# Redesigning a minibinder against a Microbacteriaceae tail assembly chaperone

A phenylalanine stood at the heart of the binding site, on a helix that ran from a hydrophobic patch to a cluster of charged side chains. It belonged to the target, a tail assembly chaperone from Microbacteriaceae, which a 90-residue minibinder met mainly through its second and third helices.

Target: MATRATKPAPAFTDADFDNWTEDDEDKAIAALAPDVKHIIVEKKFVGRFEDGVIVQLPLNITLDDLDALSESTENPVEQVKSMLRTIGGEDAVREFSAHNFTETLAMTTRFFDVFQRVAGAKLPES

Starting binder: SEVRREAKEKYEEIKEEVKEVKERVAELVNPLYRGTFDSISDDLDFLERRADRMFANEDADDENLVAIVKLYAFAKKNLDYLEELVEASR

This is the structural model for those sequences.
């Protein structure tokens, strides 16, 4: 049915809908899970979105920075956008925000996980 | 000391809240958020282990106890935000 109609990226056919299985659904949803990566270079968090775009955020933070983050009413994604605006202006914010929300959330989460582990490691246990 | 006692009380309150929120989010989270939830959960576990060790150490500096509780509370904000997102998608 569908294969007769097109050579480029295909238009959708009735068969695409009628033959859709629960297994197809599960696989498709799993493939949408965000696949962002990060590394740590010197005192910076370096994140990579699925499209290869790089985001950099500082890890050399002060206690005043931690207090500001703790007292902020912004959600975590907005906090990262605020940090990006400071270091890279509106261009950095726009580039970050151009990715789908699950990727930006995953990237935000990775950054704050690293941030908190760095901050936590600096606190003496005794 | 009064600072240590207050920090401990705050920590235990937050720890109980974290347990409750984790259970709710774990039930609601789908594959789109699974990796994010696991990452937040692991970070909370890491900070909790550090906080537990620090509060068990009678020589721990009060200022550091306050700081680790602040870090734990901040990590919980990530979990709370994820809860808002998964609840909104129900």
């Amino acid at each position: 049915m569908a294969t007769r109609a097109t050579k480029p990226a295909p238009a959708f056919t009735d068969a695409d809908f009628d033959n859709w299985t629960e297994d197809d659904e599960d696989k498709a949803i799993a493939a949408l899970a965000p696949d962002v990566k990060h590394i740590i270079v010197e005192k910076k968090f370096v994140g990579r979105f699925e499209d290869g775009v790089i985001v950099q955020l500082p890890l050399n933070i002060t206690l005043d920075d931690l207090d500001a983050l703790s007292e902020s009413t912004e959600n975590p994604v907005e906090q990262v956008k605020s940090m990006l605006r400071t270091i890279g202006g509106e261009d950095a914010v726009r580039e970050f925000s151009a990715h789908n929300f699950t990727e930006t959330l995953a990237m935000t989460t990775r950054f704050f996980d690293v941030f908190q582990r760095v901050a936590g490691a600096k606190l003496p246990e005794s | 000391s009064e600072v240590r006692r207050e920090a401990k009380e705050k920590y235990e309150e937050i720890k109980e809240e974290v347990k409750e929120v984790k259970e709710r989010v774990a039930e609601l989270v789908n594959p789109l958020y699974r990796g994010t939830f696991d990452s937040i959960s692991d970070d909370l576990d890491f900070l909790e282990r550090r906080a537990d060790r620090m509060f068990a150490n009678e020589d721990a500096d009060d200022e550091n106890l306050v700081a680790i509780v602040k870090l734990y509370a901040f990590a919980k904000k990530n979990l709370d935000y994820l809860e808002e997102l998964v609840e909104a998608s129900r």

All structures here were computed, so every effect on binding is a prediction rather than a measurement. Each trial began from the best design so far, and only improvements were carried forward.

Trial 1. K70R changed a lysine in binder helix 3 that formed a salt bridge with target D67. The variant was predicted to engage the target about as tightly as the starting design. Arginine kept the bridge and rested against D67, suggesting that either positive side chain could serve.

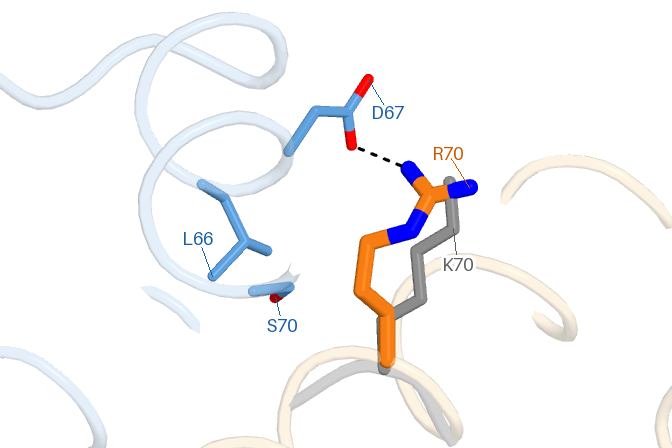
K70R beside target L66, D67 and S70, with the old side chain gray, the new one orange and target residues blue. Dashes in these pictures mark polar contacts in a single prediction; the text counts only contacts that most of the models share.

Trial 2. S39I replaced a helix 2 serine that hydrogen-bonded to target D113. The mutation stabilized the modeled complex and was kept. Isoleucine lay against target T109 and D113, and covering that surface probably outweighed the lost hydrogen bond. Elsewhere, binder K77 gained a hydrogen bond to the backbone of target E74, while binder D43 lost its salt bridge to target R117.

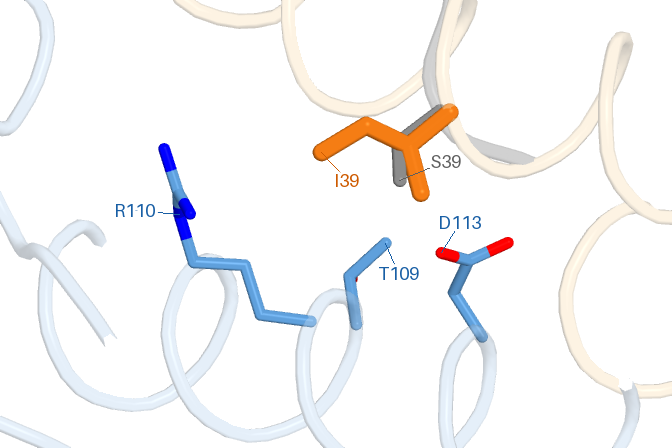
S39I with target T109, R110 and D113.

Trial 3. I39Y replaced that isoleucine on target T109 and D113, while K70T replaced the lysine that touched target L66 and S70 and paired with D67. In the model, the pair left the binder far worse at binding than the best design so far. Tyrosine hydrogen-bonded to target R110 and still touched D113 but left T109, and threonine reached only target L66. Losing either the T109 packing or the salt bridge could have been responsible.

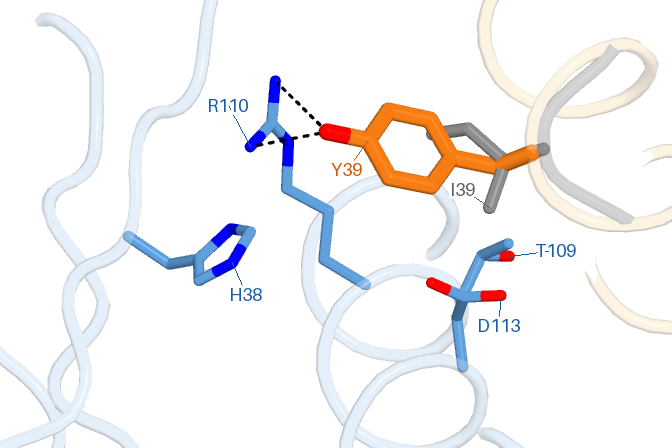
I39Y among target H38, T109, R110 and D113.

Trial 4. P31G removed a loop proline resting on target I29 and A30, and Y81F took the hydroxyl off a helix 3 ring touching target N75, P76, F101 and L105. Predicted binding improved, and both mutations were kept. Glycine only grazed the target, while phenylalanine retained all four neighbors. A plain ring may have suited this largely nonpolar patch, or glycine may have relaxed the loop, but the contacts did not explain the gain.

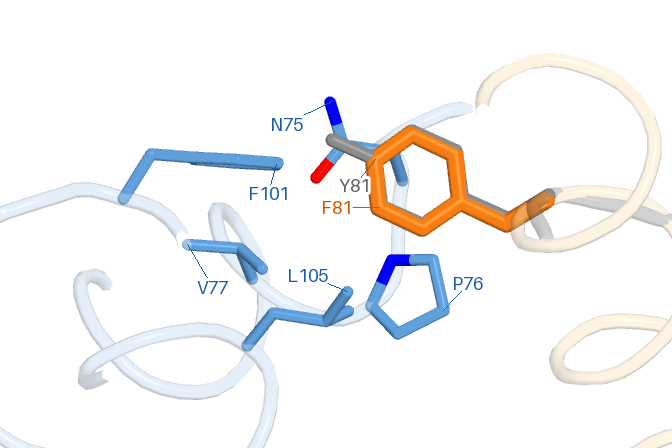
Y81F among target N75, P76, V77, F101 and L105.

Trial 5. D59I altered a loop residue that brushed target S126, and F74W enlarged a helix 3 ring lying against target L69, Q79, F112 and Q116. Expected binding was on par with that of the best design so far. Isoleucine stayed peripheral, while tryptophan touched target L69, F112 and F115 and hydrogen-bonded to Q79. Gains and losses elsewhere may have canceled out.

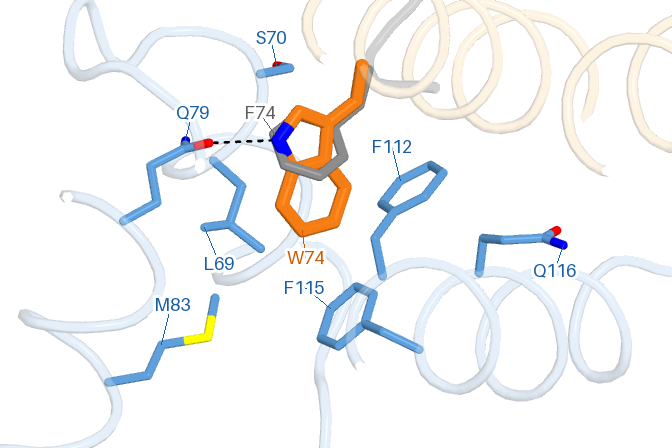
F74W with target residues including L69, Q79, F112 and F115.

Trial 6. T36D changed a helix 2 threonine touching target L105 and T109, and L85V shortened a helix 3 leucine touching target F101 and L105. The target was predicted to be bound better than by the best design so far, and both mutations were carried forward. Aspartate kept both neighbors and added a hydrogen bond to target T109, whereas valine touched only target F101. A carboxylate is a good acceptor, so the new bond plausibly helped, although neither mutation was tested alone.

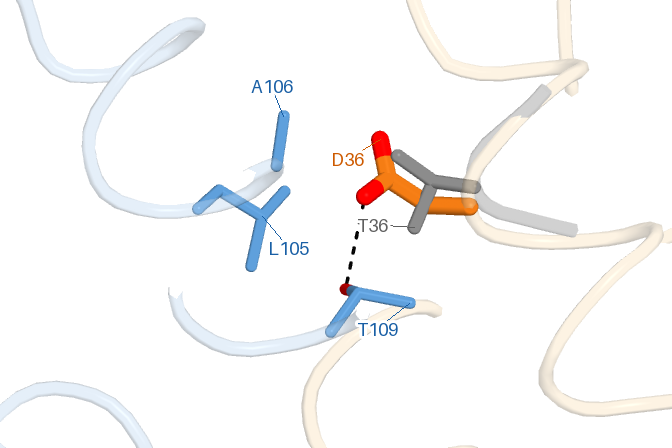
T36D beside target L105, A106 and T109.

Trial 7. F74L removed the aromatic ring that sat on target L69 and F112. This binder was predicted to engage the target about as tightly as the best design so far. Leucine kept both contacts and added target F115, suggesting that hydrophobic bulk was enough here.

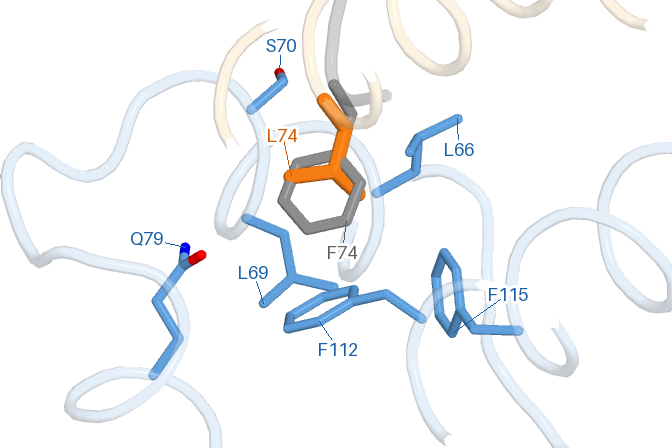
F74L with target residues including L66, L69, F112 and F115.

Trial 8. In helix 2, I40S replaced an isoleucine against target T109, and D43E lengthened an aspartate that lay near target D113 and hydrogen-bonded to Q116. Together they greatly destabilized the predicted complex. The variant could not be placed reliably on the target, so its contacts were unknown. Serine may have given up needed packing, or glutamate may have increased repulsion from target D113.

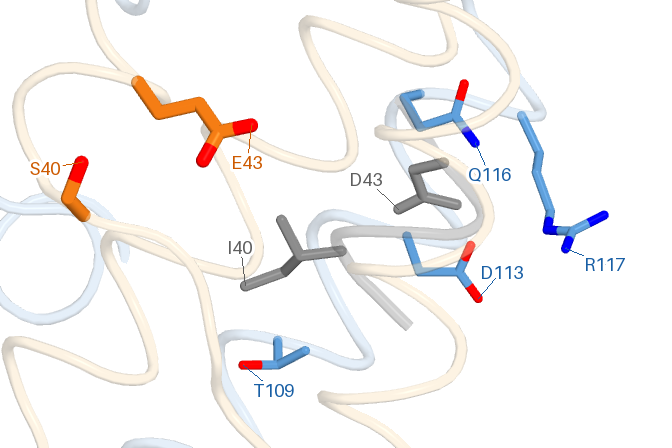
I40S and D43E, laid onto the earlier design's pose, with target T109, D113, Q116 and R117.

Trial 9. N64S shortened a helix 3 asparagine touching target L123 and P124. In the model, the binder appeared no better or worse at binding. Serine reached only P124, so the contact with L123 from this position seemed dispensable.

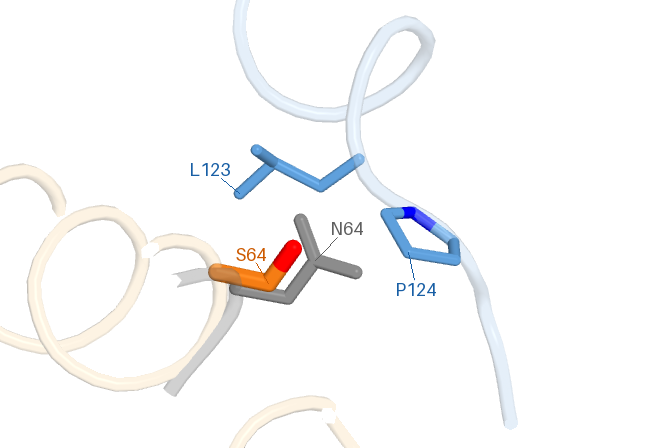
N64S beside target L123 and P124.

Trial 10. N64F replaced the same asparagine beside target L123 and P124, while F74L again replaced the ring on target L69 and F112. Predicted binding held. The new phenylalanine kept the asparagine's neighbors, and leucine again added target F115. Since F74L alone had been neutral, extra bulk at binder position 64 apparently offered little.

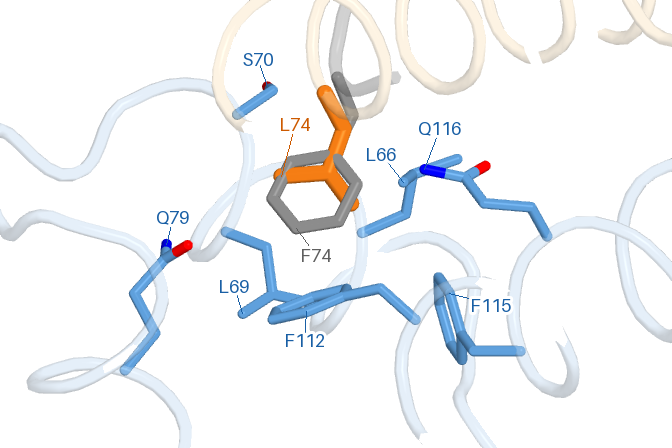
F74L with target residues including L69, F112, F115 and Q116.

Trial 11. D43E lengthened the aspartate beside target D113 and Q116. R50K replaced a helix 2 arginine that paired with target E125 and hydrogen-bonded to the backbone of G120, L123 and P124. Expected binding roughly matched that of the best design so far. Glutamate lost the Q116 hydrogen bond, while lysine kept the salt bridge and the bonds to G120 and L123. This tolerance of D43E pointed to I40S as the likelier cause of the loss in trial 8.

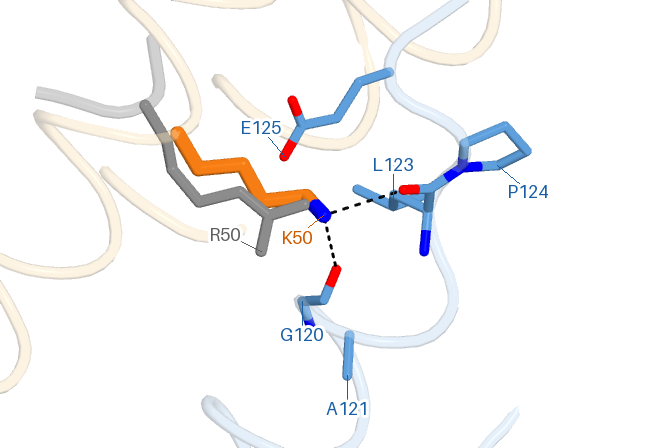
R50K among target G120, A121, L123, P124 and E125.

Trial 12. N64I put a branched hydrophobic residue in place of the asparagine on target L123 and P124. The target was predicted to be bound about as well as before. Isoleucine touched the same pair, reinforcing the impression that side-chain chemistry mattered little here.

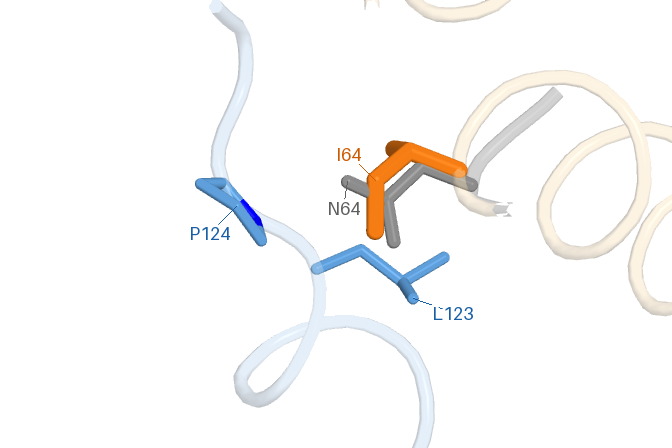
N64I beside target L123 and P124.

Trial 13. D43L removed the negative charge beside target D113 and Q116, and K70R replaced the lysine contacting target L66 and D67. The modeled binder engaged the target about as tightly as the best design so far. Leucine lay against target Q116 and R117, and arginine preserved the D67 salt bridge. Relief from charge repulsion may have been offset by losing the hydrogen bond to Q116.

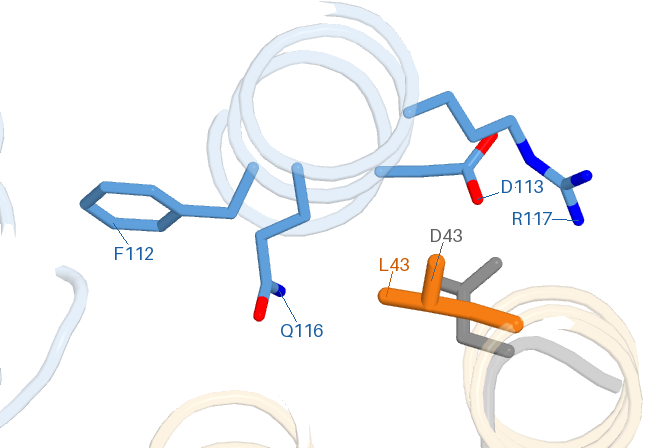
D43L with target F112, D113, Q116 and R117.

Trial 14. L47F enlarged a helix 2 leucine that scarcely reached target Q116, and F81Y restored the hydroxyl to the ring on target N75, P76, V77, F101 and L105. The pair left the predicted stability of the complex essentially unchanged. Binder F47 settled against Q116, and tyrosine kept all the ring's neighbors. Unless the mutations offset each other, the hydroxyl mattered little, which cautioned against crediting trial 4 to Y81F alone.

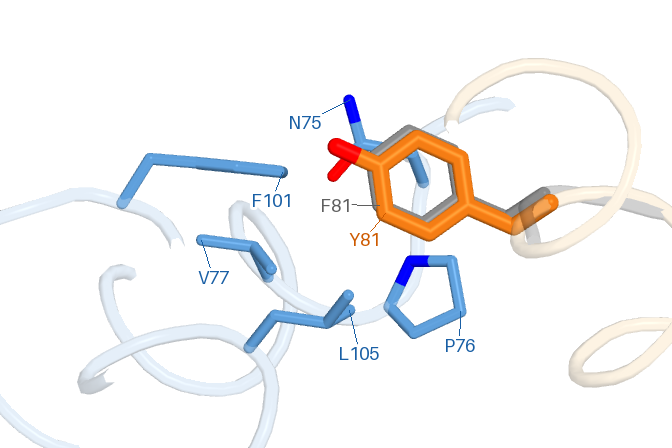
F81Y among target N75, P76, V77, F101 and L105.

Trial 15. L32M changed a binder loop leucine that touched the target's own L32 and T102. In the model, the binder seemed neither better nor worse at binding. Methionine kept both contacts and reached target I29, apparently acting as an equivalent hydrophobic residue.

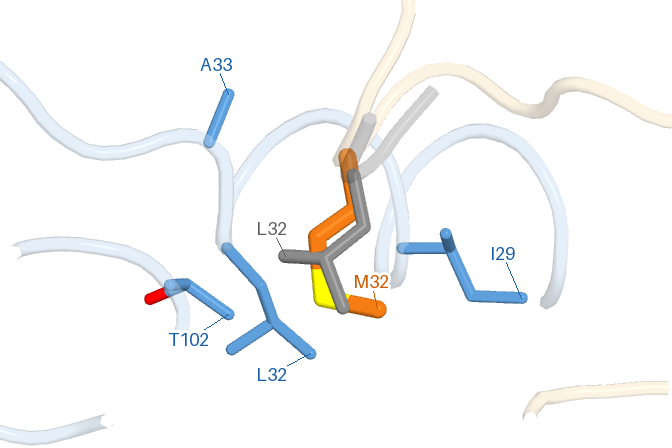
Binder L32M with target I29, L32, A33 and T102.

Trial 16. D36E lengthened the aspartate that touched target L105 and hydrogen-bonded to T109, and M54L replaced a helix 2 methionine on target P124 and S126. Computed binding held steady. Glutamate touched target A106 and T109 without the hydrogen bond, and leucine shifted to target E125. Either that bond was dispensable or other gains compensated, such as a salt bridge between binder D43 and target R117.

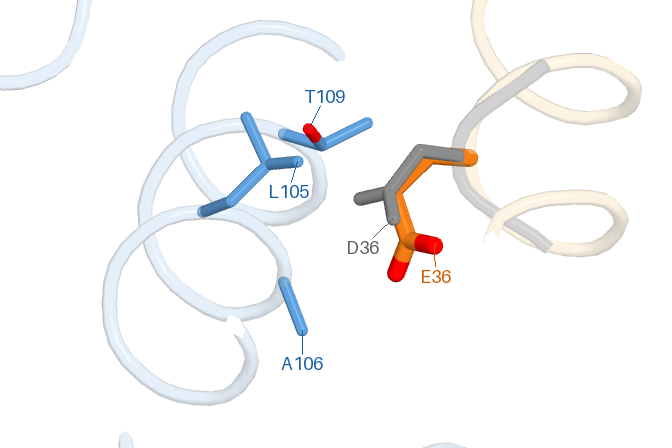
D36E beside target L105, A106 and T109.

The best design overall emerged from trial 6. It carried P31G, T36D, S39I, Y81F and L85V, and was predicted to bind far better than the starting design, with a confidently modeled interface.

Final binder: SEVRREAKEKYEEIKEEVKEVKERVAELVNGLYRGDFDIISDDLDFLERRADRMFANEDADDENLVAIVKLYAFAKKNLDFLEEVVEASR

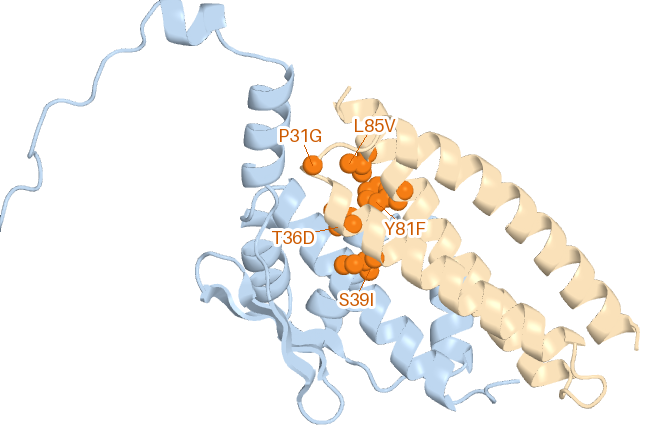
The final complex, with the target pale blue, the binder pale orange and side chains that differ from the start as orange spheres.

Against this target, the predictions favored branched hydrophobic side chains at binder positions 39 and 40, covering target T109. S39I was the only mutation to improve predicted binding on its own. Along helix 3, the favored designs had a positive charge at 70 facing target D67, a sizable hydrophobic residue at 74 against target L69 and F112, and an aromatic ring at 81 against target P76, F101 and L105. Arginine or lysine at binder position 50 held the backbone of the target's tail and its E125. Binder G31 with F81, and D36 with V85, were favored as pairs.

Binder positions 32, 43, 64 and 74 accepted substitutions without predicted gain, so added contacts alone were a poor guide. The predictions argued most strongly against I39Y with K70T and I40S with D43E. Both pairs removed an isoleucine from target T109, and the first also gave up the salt bridge to target D67.